User: The target is VRR-NUC domain-containing protein, and the binder is a nanobody.
Target: MTKSESDIQSLILIYVTSLPESFAFRMNTGVSNNDGRFTRYGIPGQPDIFMIYRGRFIGVEVKTKTGRQSEKQKQWQRNCERAGGIYILARSVDDVRDRLMSEGLL
Starting nanobody, the first template: QVQLQESGGGLVAAGGSLRLSCAASGNTKSIQLRGWYRQAPGKERELVASIISETSEYYADSVKGRFTISRDNAKNTVYLAMASLKPEDTAVYYCAAFERRSSSGGISFYFVTRYWGQGTQVTVSS

In silico complex, binder last:
């Protein structure tokens, strides 16, 4: 049986919040209507999970095995990485752990 | 708000097996994720396994292939079946339940609020 993207996101969020002194969360994107005023929340292409861990800003975009980034997600990644952030395209908890190890954060 | 009751720990010889249970009670409607942690003497508590459904689970590398997490939704209970136990598996095992929380005030984001059991000791003799 296969994991849904939402399940993978939840497993990753549990894992990263289990790390000592990590700060991680999800932020929704969307539109609200307040008496005829529409407000957009979030930034197009933003990753599913944001975290700060050991002084590094880390965005985690979650995909199923075959999922692909949108162009807005690719642009967000480029902006993040140019600013010195870490961007992880993850299909499993192991992908996140392995990247954190390669960055010397574990 | 949520209470967790662990059972099934004990002393076992290396190579042996144990099955831990964790029953949840109280306001469990929002609890979709369950997990097992362990804390060995002198070490920090670590995530061992977590589960959303029967097909969506995570295992730490140190236990892959030996431990199996499962759940019985009718009983609000999760299990950790531990096989091929090693002395390095000796620890207090804690079950956890996770509730999603969101902020108010027009921006939504989710934190994971963790509930803990009291812990059950697993000791693997060499």
């Amino acid at each position: 049986m296969t994991k849904s993207e939402s399940d993978i996101q939840s497993l990753i969020l549990i894992y990263v919040t289990s790390l000592p002194e990590s700060f991680a969360f999800r932020m929704n994107t969307g539109v609200s209507n307040n008496d005829g005023r529409f407000t957009r929340y979030g930034i197009p292409g933003q990753p599913d999970i944001f975290m700060i861990y050991r002084g590094r800003f880390i965005g985690v975009e979650v995909k199923t095995k075959t999922g692909r980034q949108s162009e807005k997600q690719k642009q967000w990644q480029r902006n993040c990485e140019r600013a010195g952030g870490i961007y992880i395209l993850a299909r499993s908890v192991d992908d996140v752990r392995d990247r954190l190890m390669s960055e010397g954060l574990l | 708000q949520v209470q967790l009751q662990e059972s099934g720990g004990g002393l076992v010889a290396a190579g042996g097996s144990l099955r831990l249970s964790c029953a949840a009670s109280g306001n469990t409607k929002s609890i979709q994720l369950r997990g097992w942690y362990r804390q060995a003497p002198g070490k920090e508590r670590e995530l061992v396994a977590s589960i959303i459904s029967e097909t969506s689970e995570y295992y730490a590398d140190s236990v892959k292939g030996r431990f199996t997490i499962s759940r019985d939704n009718a009983k609000n209970t999760v299990y950790l079946a531990m096989a091929s136990l090693k002395p390095e598996d000796t620890a207090v095992y804690y079950c956890a339940a996770f509730e999603r929380r969101s902020s108010s005030g027009g921006i939504s984001f989710y934190f994971v609020t963790r509930y803990w059991g009291q812990g059950t000791q697993v000791t693997v003799s060499s």
Every structure and binding effect discussed here is a computational prediction, with no experimental measurement behind it; residues are numbered sequentially along each chain. The first round makes the double mutation S56R/G106E. What do those positions do, and what happens?

Advisor: S56 sits in CDR2, where it hydrogen-bonds to the target's D7 and rests against it. G106, in CDR3, has no steady target contact. Predicted affinity decreases sharply, so the template stays as it was. The model cannot place the variant reliably, so there are no new contacts to read. Opposite charges should attract R56 to D7, so charge alone doesn't explain the loss; perhaps the long arginine is too big for a serine's space. E106 arrives at the same time and may share the blame.

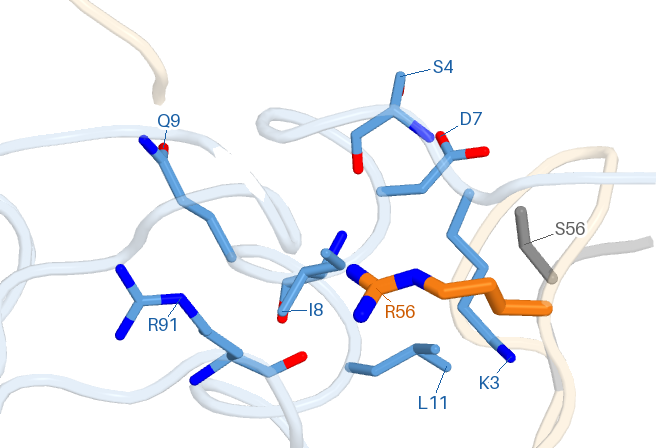
S56R in close-up, with the old side chain gray, the new one orange and target residues, including K3, D7 and L11, blue. The close-ups each come from a single predicted structure, whose polar contacts are dashed; the text follows the consensus of the predictions, so the two can differ.

User: The next round pairs S56K with F98Y, again on the starting design. What does F98 touch?

Advisor: F98 is a CDR3 residue lying against the target's I14, while S56 still has its hydrogen bond to D7. The pair is predicted to diminish binding severely, and the template is kept. Again the variant has no dependable modelled position. A long basic side chain at 56 is common to this round and the last, which makes bulk there a suspect, but F98Y also changes a residue at the interface, so neither mutation can be singled out.

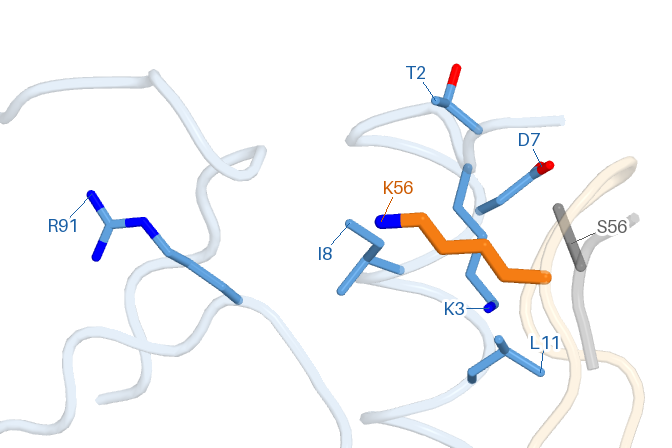
S56K in close-up, with target residues K3, D7, I8 and L11 among those drawn.

User: Now E57D/Y58L/R114N. Where are these three?

Advisor: E57 and Y58 are in CDR2: E57 only grazes the target's K3 and L11, while Y58 packs against V93. R114, near the end of CDR3, uses its side chain to hydrogen-bond the backbone of T17. With all three changed, predicted affinity drops a long way, and the template is unchanged. No trustworthy pose emerges. Leucine lacks tyrosine's ring and asparagine is shorter than arginine, so either swap could weaken a contact, but the round cannot separate them.

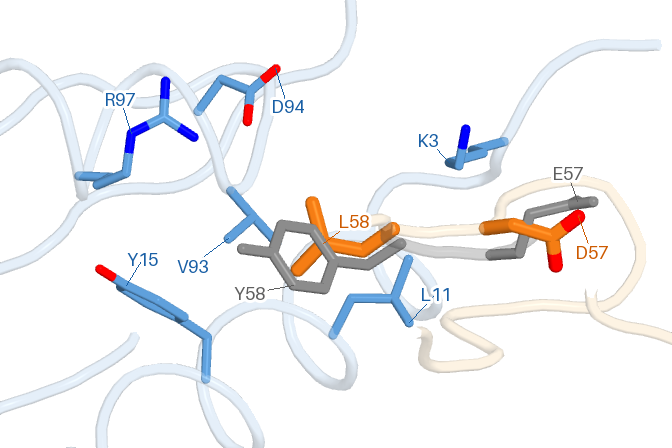
Y58L and E57D in close-up, near target residues K3, L11, Y15, V93 and D94.

User: What about R114K alone?

Advisor: Here the only thing at stake is R114's hydrogen bond to the backbone of T17. Predicted affinity stays about level, and the template keeps its arginine. K114 makes the same hydrogen bond in the model. Both side chains are long and positively charged, which probably explains why they are interchangeable here.

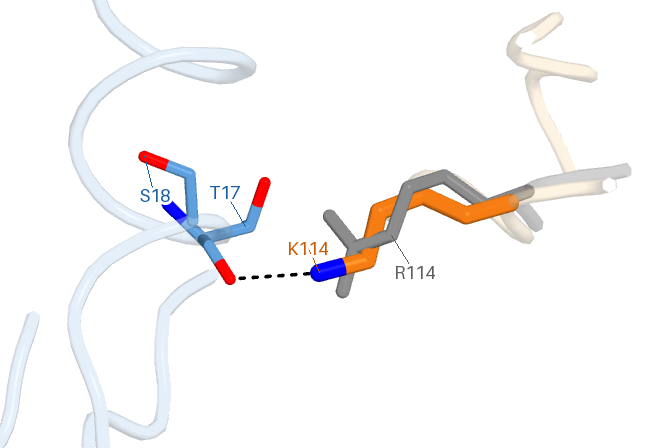
R114K in close-up, beside target residues T17 and S18.

User: And G106Y, also alone?

Advisor: G106 has no steady contact with the target, so this adds a large aromatic side chain where there was none. The computed effect on binding is close to nil, and the template stands. Y106 now packs on the target's T39, while its neighbor I107 trades Y41 for M27. One contact is gained and another exchanged, which may be why little changes overall.

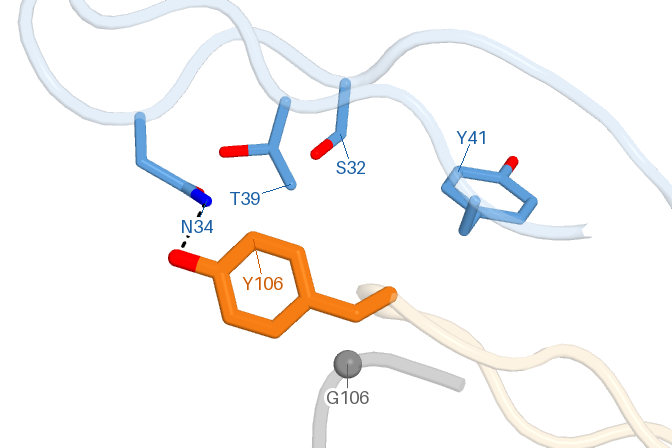
G106Y in close-up, with target residues S32, N34, T39 and Y41.

User: Next is F98L, a single mutation at the CDR3 position that rests on I14.

Advisor: This swaps an aromatic side chain for a smaller, branched aliphatic one. It is predicted to boost binding, and F98L is carried into the template. L98 still packs on I14. Around it, the binder's S50 now reaches I14 too, and R114 adds a hydrogen bond to I14's backbone and packs on T17. A likely reason is that the smaller leucine lets its neighbors settle closer to the target's helix.

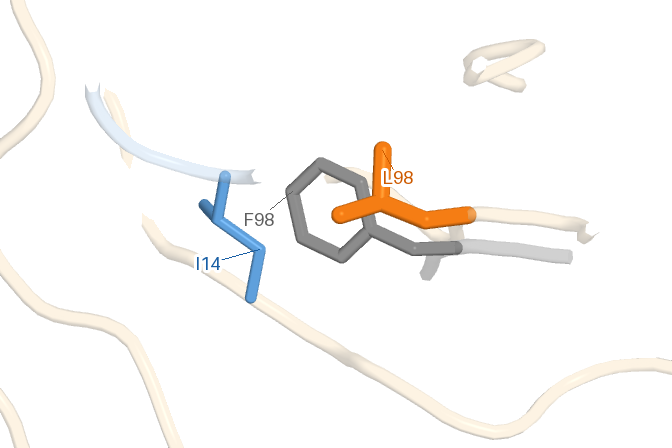
F98L in close-up, against target residue I14.

User: With L98 in the template, the next round is Y58F/Y110W. What do the two tyrosines do?

Advisor: Y58 packs on the target's Y15 and V93. Y110, in CDR3, pairs backbone to backbone with R26 and lies against its side chain. Predicted affinity hardly moves, so neither mutation is kept. F58 preserves both of its contacts, and W110 keeps the backbone pairing while adding packing and a hydrogen bond to N28. Both replacements remain aromatic, which probably accounts for the similar result; the extra contacts bring no visible predicted gain.

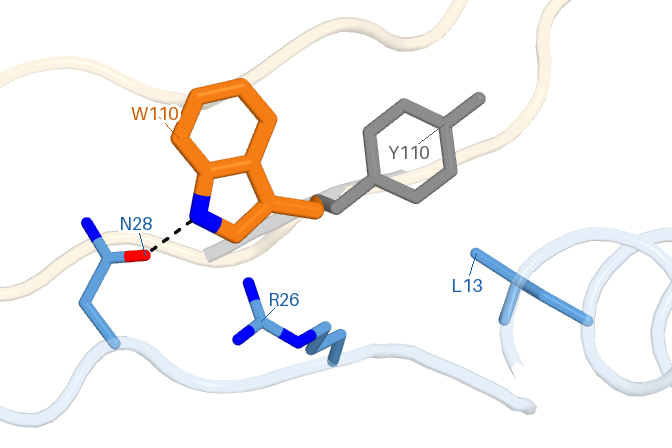
Y110W in close-up, with target residues L13, R26 and N28.

User: F111I is next. Is F111 at the interface?

Advisor: Yes, this CDR3 phenylalanine packs on F23 and F25 of the target. Even so, the mutation leaves predicted binding about where it was, and F111 stays in the template. I111 has no steady target contact at all. Losing two aromatic contacts at no clear cost suggests that this position contributes little to the predicted affinity.

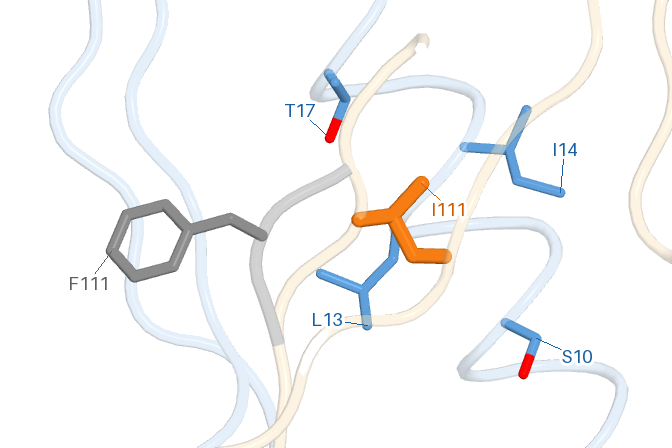
F111I in close-up, with the old binder laid onto the new pose and target residues S10, L13, I14 and T17 drawn.

User: Then E54S/S108G, one mutation in CDR2 and one in CDR3.

Advisor: E54 has no steady target contact. S108 pairs with the target's N28, backbone to backbone. Predicted affinity increases, and both mutations enter the template. S54 still touches nothing steadily, and G108 only brushes R26 and M27. The pairing moves to the neighbors: I107 bonds with N28 and F109 with R26, while L33 and S50 let go of I14. Flexible glycine may help the loop rearrange, but the contacts don't settle which mutation matters.

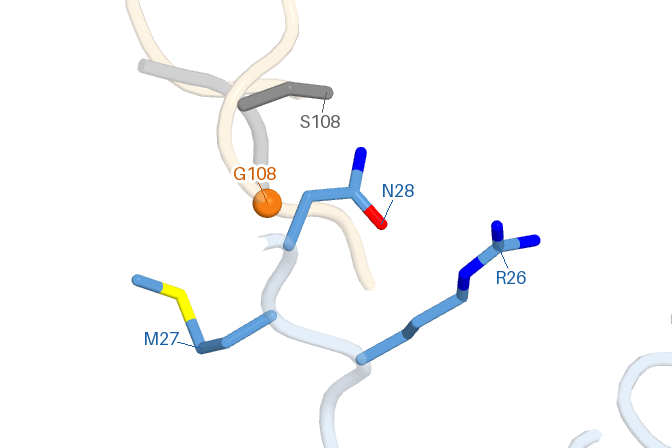
S108G in close-up, beside target residues R26, M27 and N28.

User: On that template comes Q32I/I52T. What are the old residues doing?

Advisor: Q32, in CDR1, has no steady contact. I52, in CDR2, packs on the target's D7, S10 and L11. The pair is predicted to diminish binding heavily, and the template is retained. The variant can't be positioned with confidence. Threonine is smaller and more polar than isoleucine, so lost greasy packing on L11 is one possible cause, though Q32I is not excluded.

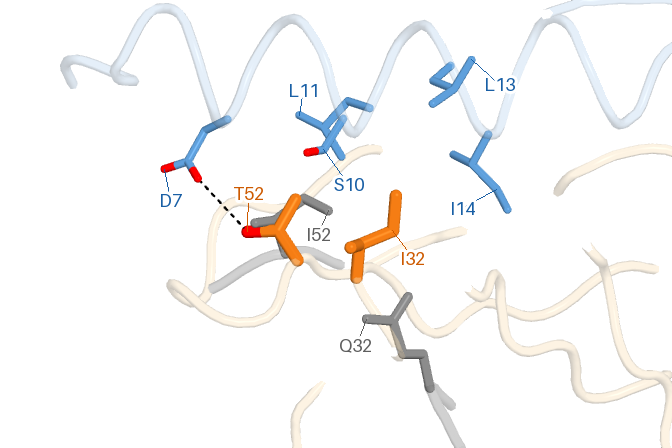
I52T and Q32I in close-up, with target residues D7, S10, L11, L13 and I14.

User: The next round is V112Y/R114L, both in CDR3. What do V112 and R114 contact in the current template?

Advisor: Neither has a steady target contact in this pose. Changing both increases predicted affinity, and the template takes up the pair. The whole binder shifts in the model. Y112 now packs on L13, F25 and R26, and L114 on I14, T17 and S18, while L33 gains S10, L11 and I14. Some contacts go, including Y58's with Y15. The likely gain is that larger or greasier side chains cover more of this partly hydrophobic surface, but credit belongs to the pair.

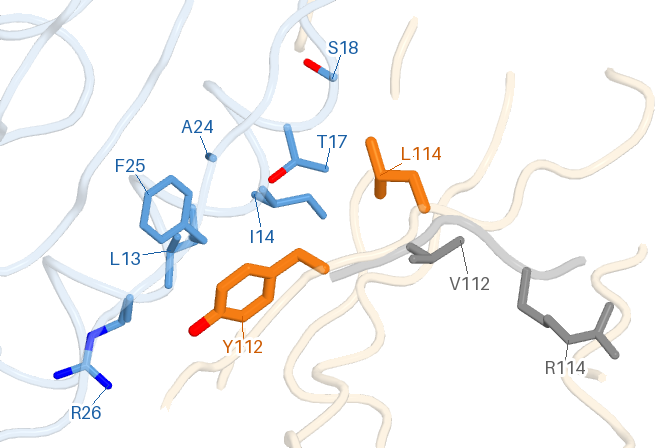
V112Y and R114L in close-up, with target residues L13, I14, T17, F25 and R26 among those drawn.

User: Now R34V/Y112L, the second altering the new tyrosine.

Advisor: R34, in CDR1, barely meets I14, whereas Y112 covers L13, F25 and R26. Together the changes lower predicted affinity, a plain loss but not a collapse, and the template keeps R34 and Y112. V34 gains packing on I14, and L112 touches L13 and I14 but no longer F25 or R26. L33 also loses its three contacts. Leucine has no aromatic ring to spread over F25 and R26, a plausible part of the loss, with R34V still a possible contributor.

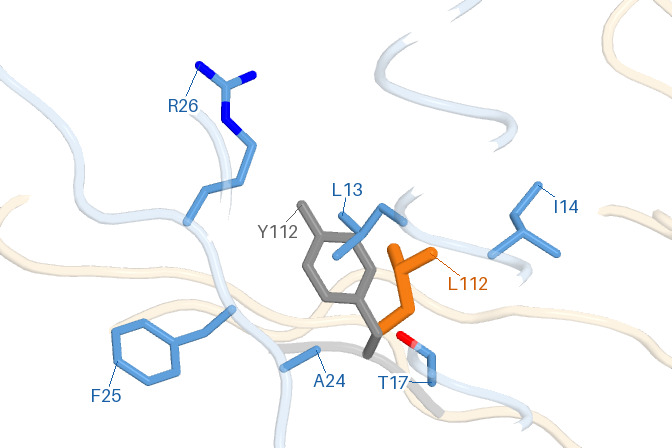
Y112L in close-up, with target residues L13, I14, T17, F25 and R26 among those drawn.

User: Next, Q32I/L33V/I52T. Two of these mutations appeared together earlier.

Advisor: In today's template Q32 just reaches S10, L33 packs on S10, L11 and I14, and I52 on D7, S10 and L11. This time the set is predicted to boost binding, and all three mutations join the template. T52 hydrogen-bonds to D7 and still packs on D7 and L11; S54 also bonds to D7. V33 keeps S10 and I14. Small polar side chains suit the acidic D7, a probable benefit. Why Q32I/I52T did so badly before is unclear: L33V is new, but so are Y112 and L114 in the background.

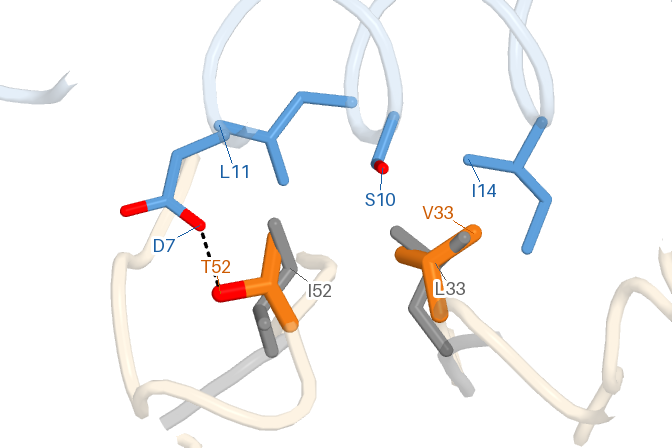
I52T and L33V in close-up, against target residues D7, S10, L11 and I14.

User: I107R puts a charge into CDR3. What does I107 touch?

Advisor: It packs on the target's Y41. Predicted affinity is essentially unchanged, and I107 remains. R107 packs on Y41 as well. Arginine's long side chain can lie against an aromatic ring much as isoleucine does, which may be why the swap is neutral.

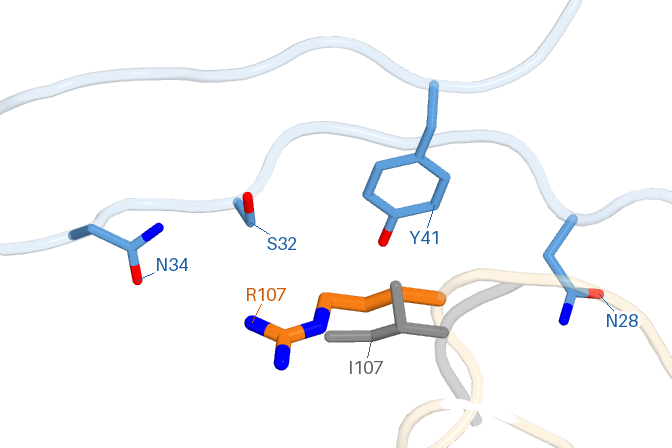
I107R in close-up, with target residues N28, S32, N34 and Y41.

User: Then Y58E/G108K/Y112D, three charged replacements at once.

Advisor: Y58 packs on L11, V93 and D94 and hydrogen-bonds to D94. G108 now pairs with N28 through its backbone, and Y112 covers L13, F25 and R26. Predicted affinity decreases drastically, and none of the three is kept. K108 retains the backbone pairing. E58 forms a salt bridge with K3 but sits near D94, which has the same charge; D112 gains a salt bridge with R26 but gives up the packing on L13 and F25. The new salt bridges apparently don't make up for what is lost, though the round can't say which mutation costs most.

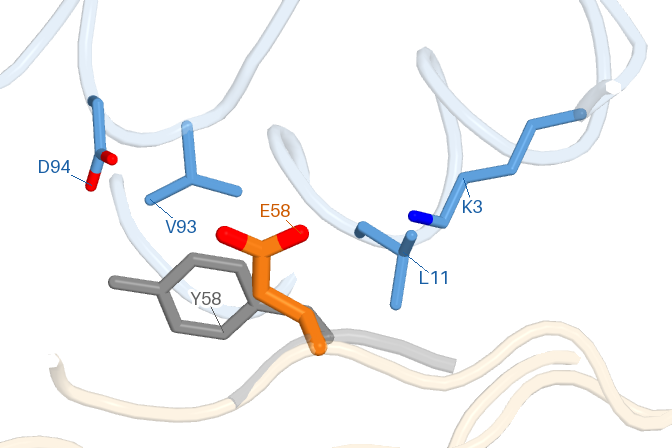
Y58E in close-up, with target residues K3, L11, V93 and D94.

User: G106Y comes round again, now on the updated template. What is G106 doing here?

Advisor: Its backbone now hydrogen-bonds to the target's N28. Even so, the mutation makes no real difference to predicted affinity, and the glycine stays. Y106 has no steady target contact, so that hydrogen bond is gone. It seems to be worth little in the prediction, and the added ring finds nothing to hold.

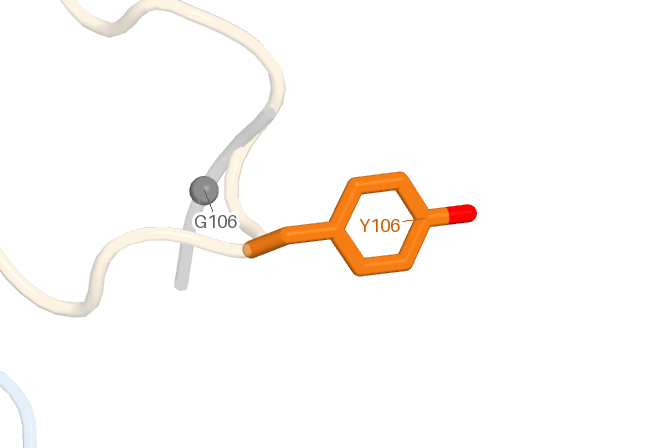
G106Y in close-up, with the old binder laid onto the new pose and no target residue near enough to be drawn.

User: And T52K/L114A?

Advisor: T52 hydrogen-bonds to D7 and packs on D7 and L11; L114 packs on I14, T17 and S18. Changing both is predicted to diminish binding very strongly, and the template holds. The modelled pose can't be relied on. Alanine is too small to replace leucine's packing, and lysine is much bulkier than threonine, despite its favorable charge near D7. Either could be responsible.

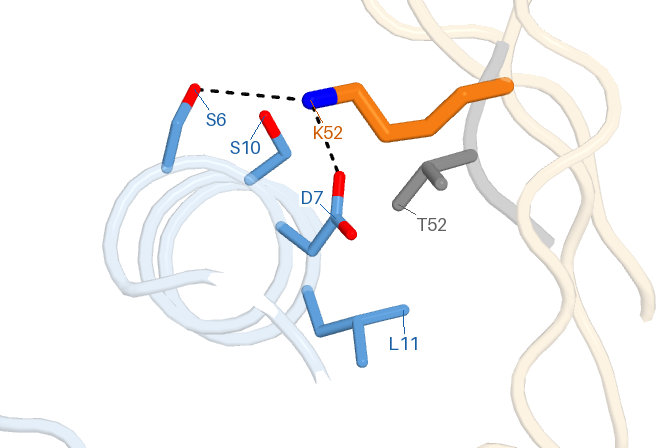
T52K in close-up, with target residues S6, D7, S10 and L11.

User: Next, Y110E/F111L.

Advisor: Y110 pairs with R26 through its backbone and packs on R26 and N28, while F111 has no steady contact in this pose. Predicted affinity stays roughly the same, and the template does too. E110 keeps the backbone pairing and adds a salt bridge with R26, and L111 packs on F23. The opposite charges of glutamate and arginine probably compensate for the lost tyrosine packing.

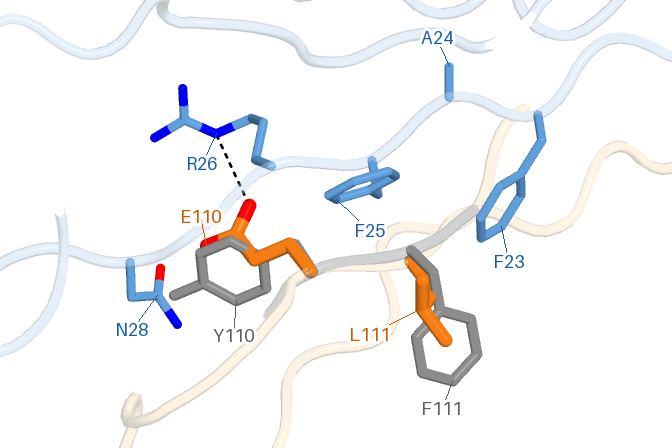
Y110E and F111L in close-up, with target residues F23, A24, F25, R26 and N28.

User: What does F111Y do by itself?

Advisor: F111 still has no steady contact with the target. The prediction shows no meaningful shift in affinity, and F111 is kept. Y111 makes no steady contact either, which fits a position with little influence on the interface.

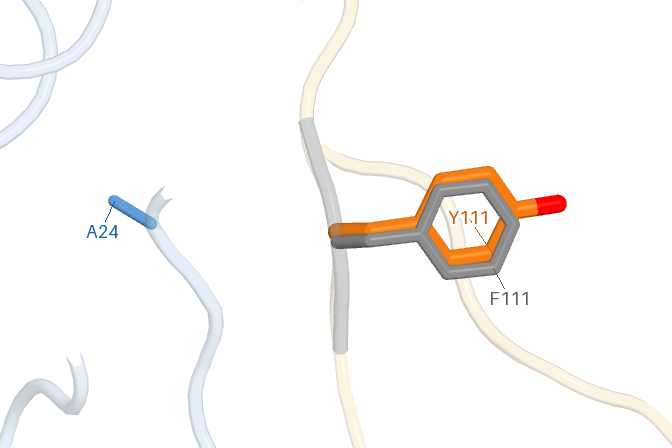
F111Y in close-up, near target residue A24.

User: So which design is the overall best, and how does it compare with the start?

Advisor: It is the template from the Q32I/L33V/I52T round, which also carries F98L, E54S, S108G, V112Y and R114L. Its predicted affinity is far above that of the starting design, and its modelled interface is confident. Whether it really binds is unknown.
Final design: QVQLQESGGGLVAAGGSLRLSCAASGNTKSIIVRGWYRQAPGKERELVASITSSTSEYYADSVKGRFTISRDNAKNTVYLAMASLKPEDTAVYYCAALERRSSSGGIGFYFYTLYWGQGTQVTVSS

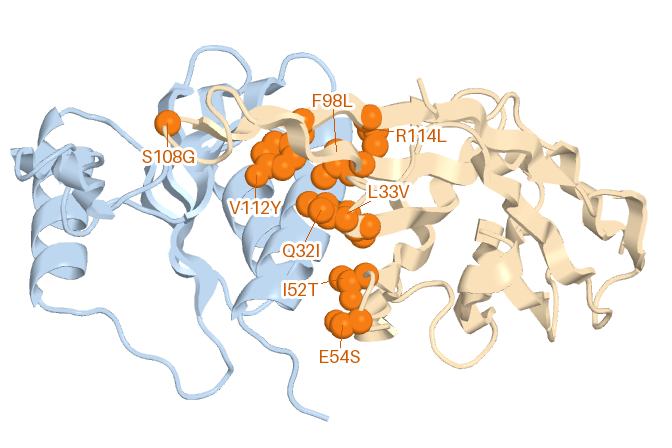
The whole final complex, with the target pale blue, the binder pale orange and the side chains that differ from the start shown as orange spheres.

User: What does this target want from a binder, then?

Advisor: The predictions favor a greasy center with small polar groups beside it. Around the target's I14, they favor aliphatic side chains: L98, the one gain here that a single mutation isolates, with V33 and L114 alongside. At 114, lysine merely equals arginine, leucine arrives in a favorable pair, and asparagine and alanine appear only in combinations that fare badly.

Near D7, they favor short polar residues: T52, S54 and S56. Long basic side chains at 52 or 56 look best avoided despite their attractive charge, though each was tried only with other mutations. T52 itself appears in both a poor and a good combination, so its value may depend on its surroundings.

At 112, a tyrosine covering L13, F25 and R26 is favored; leucine and aspartate there both come in losing combinations. Position 58 suits an aromatic residue beside V93, and a negative charge so close to D94 is a risk. Along the target strand, backbone pairing from G108 and Y110 to N28 and R26 supports the pose, while the side chain at 110 can vary.

Positions 106, 107 and 111 tolerate several changes with little predicted effect, so they offer less to gain. The broader lesson is to fit size and greasiness first: here, an added salt bridge never brings a clear predicted gain.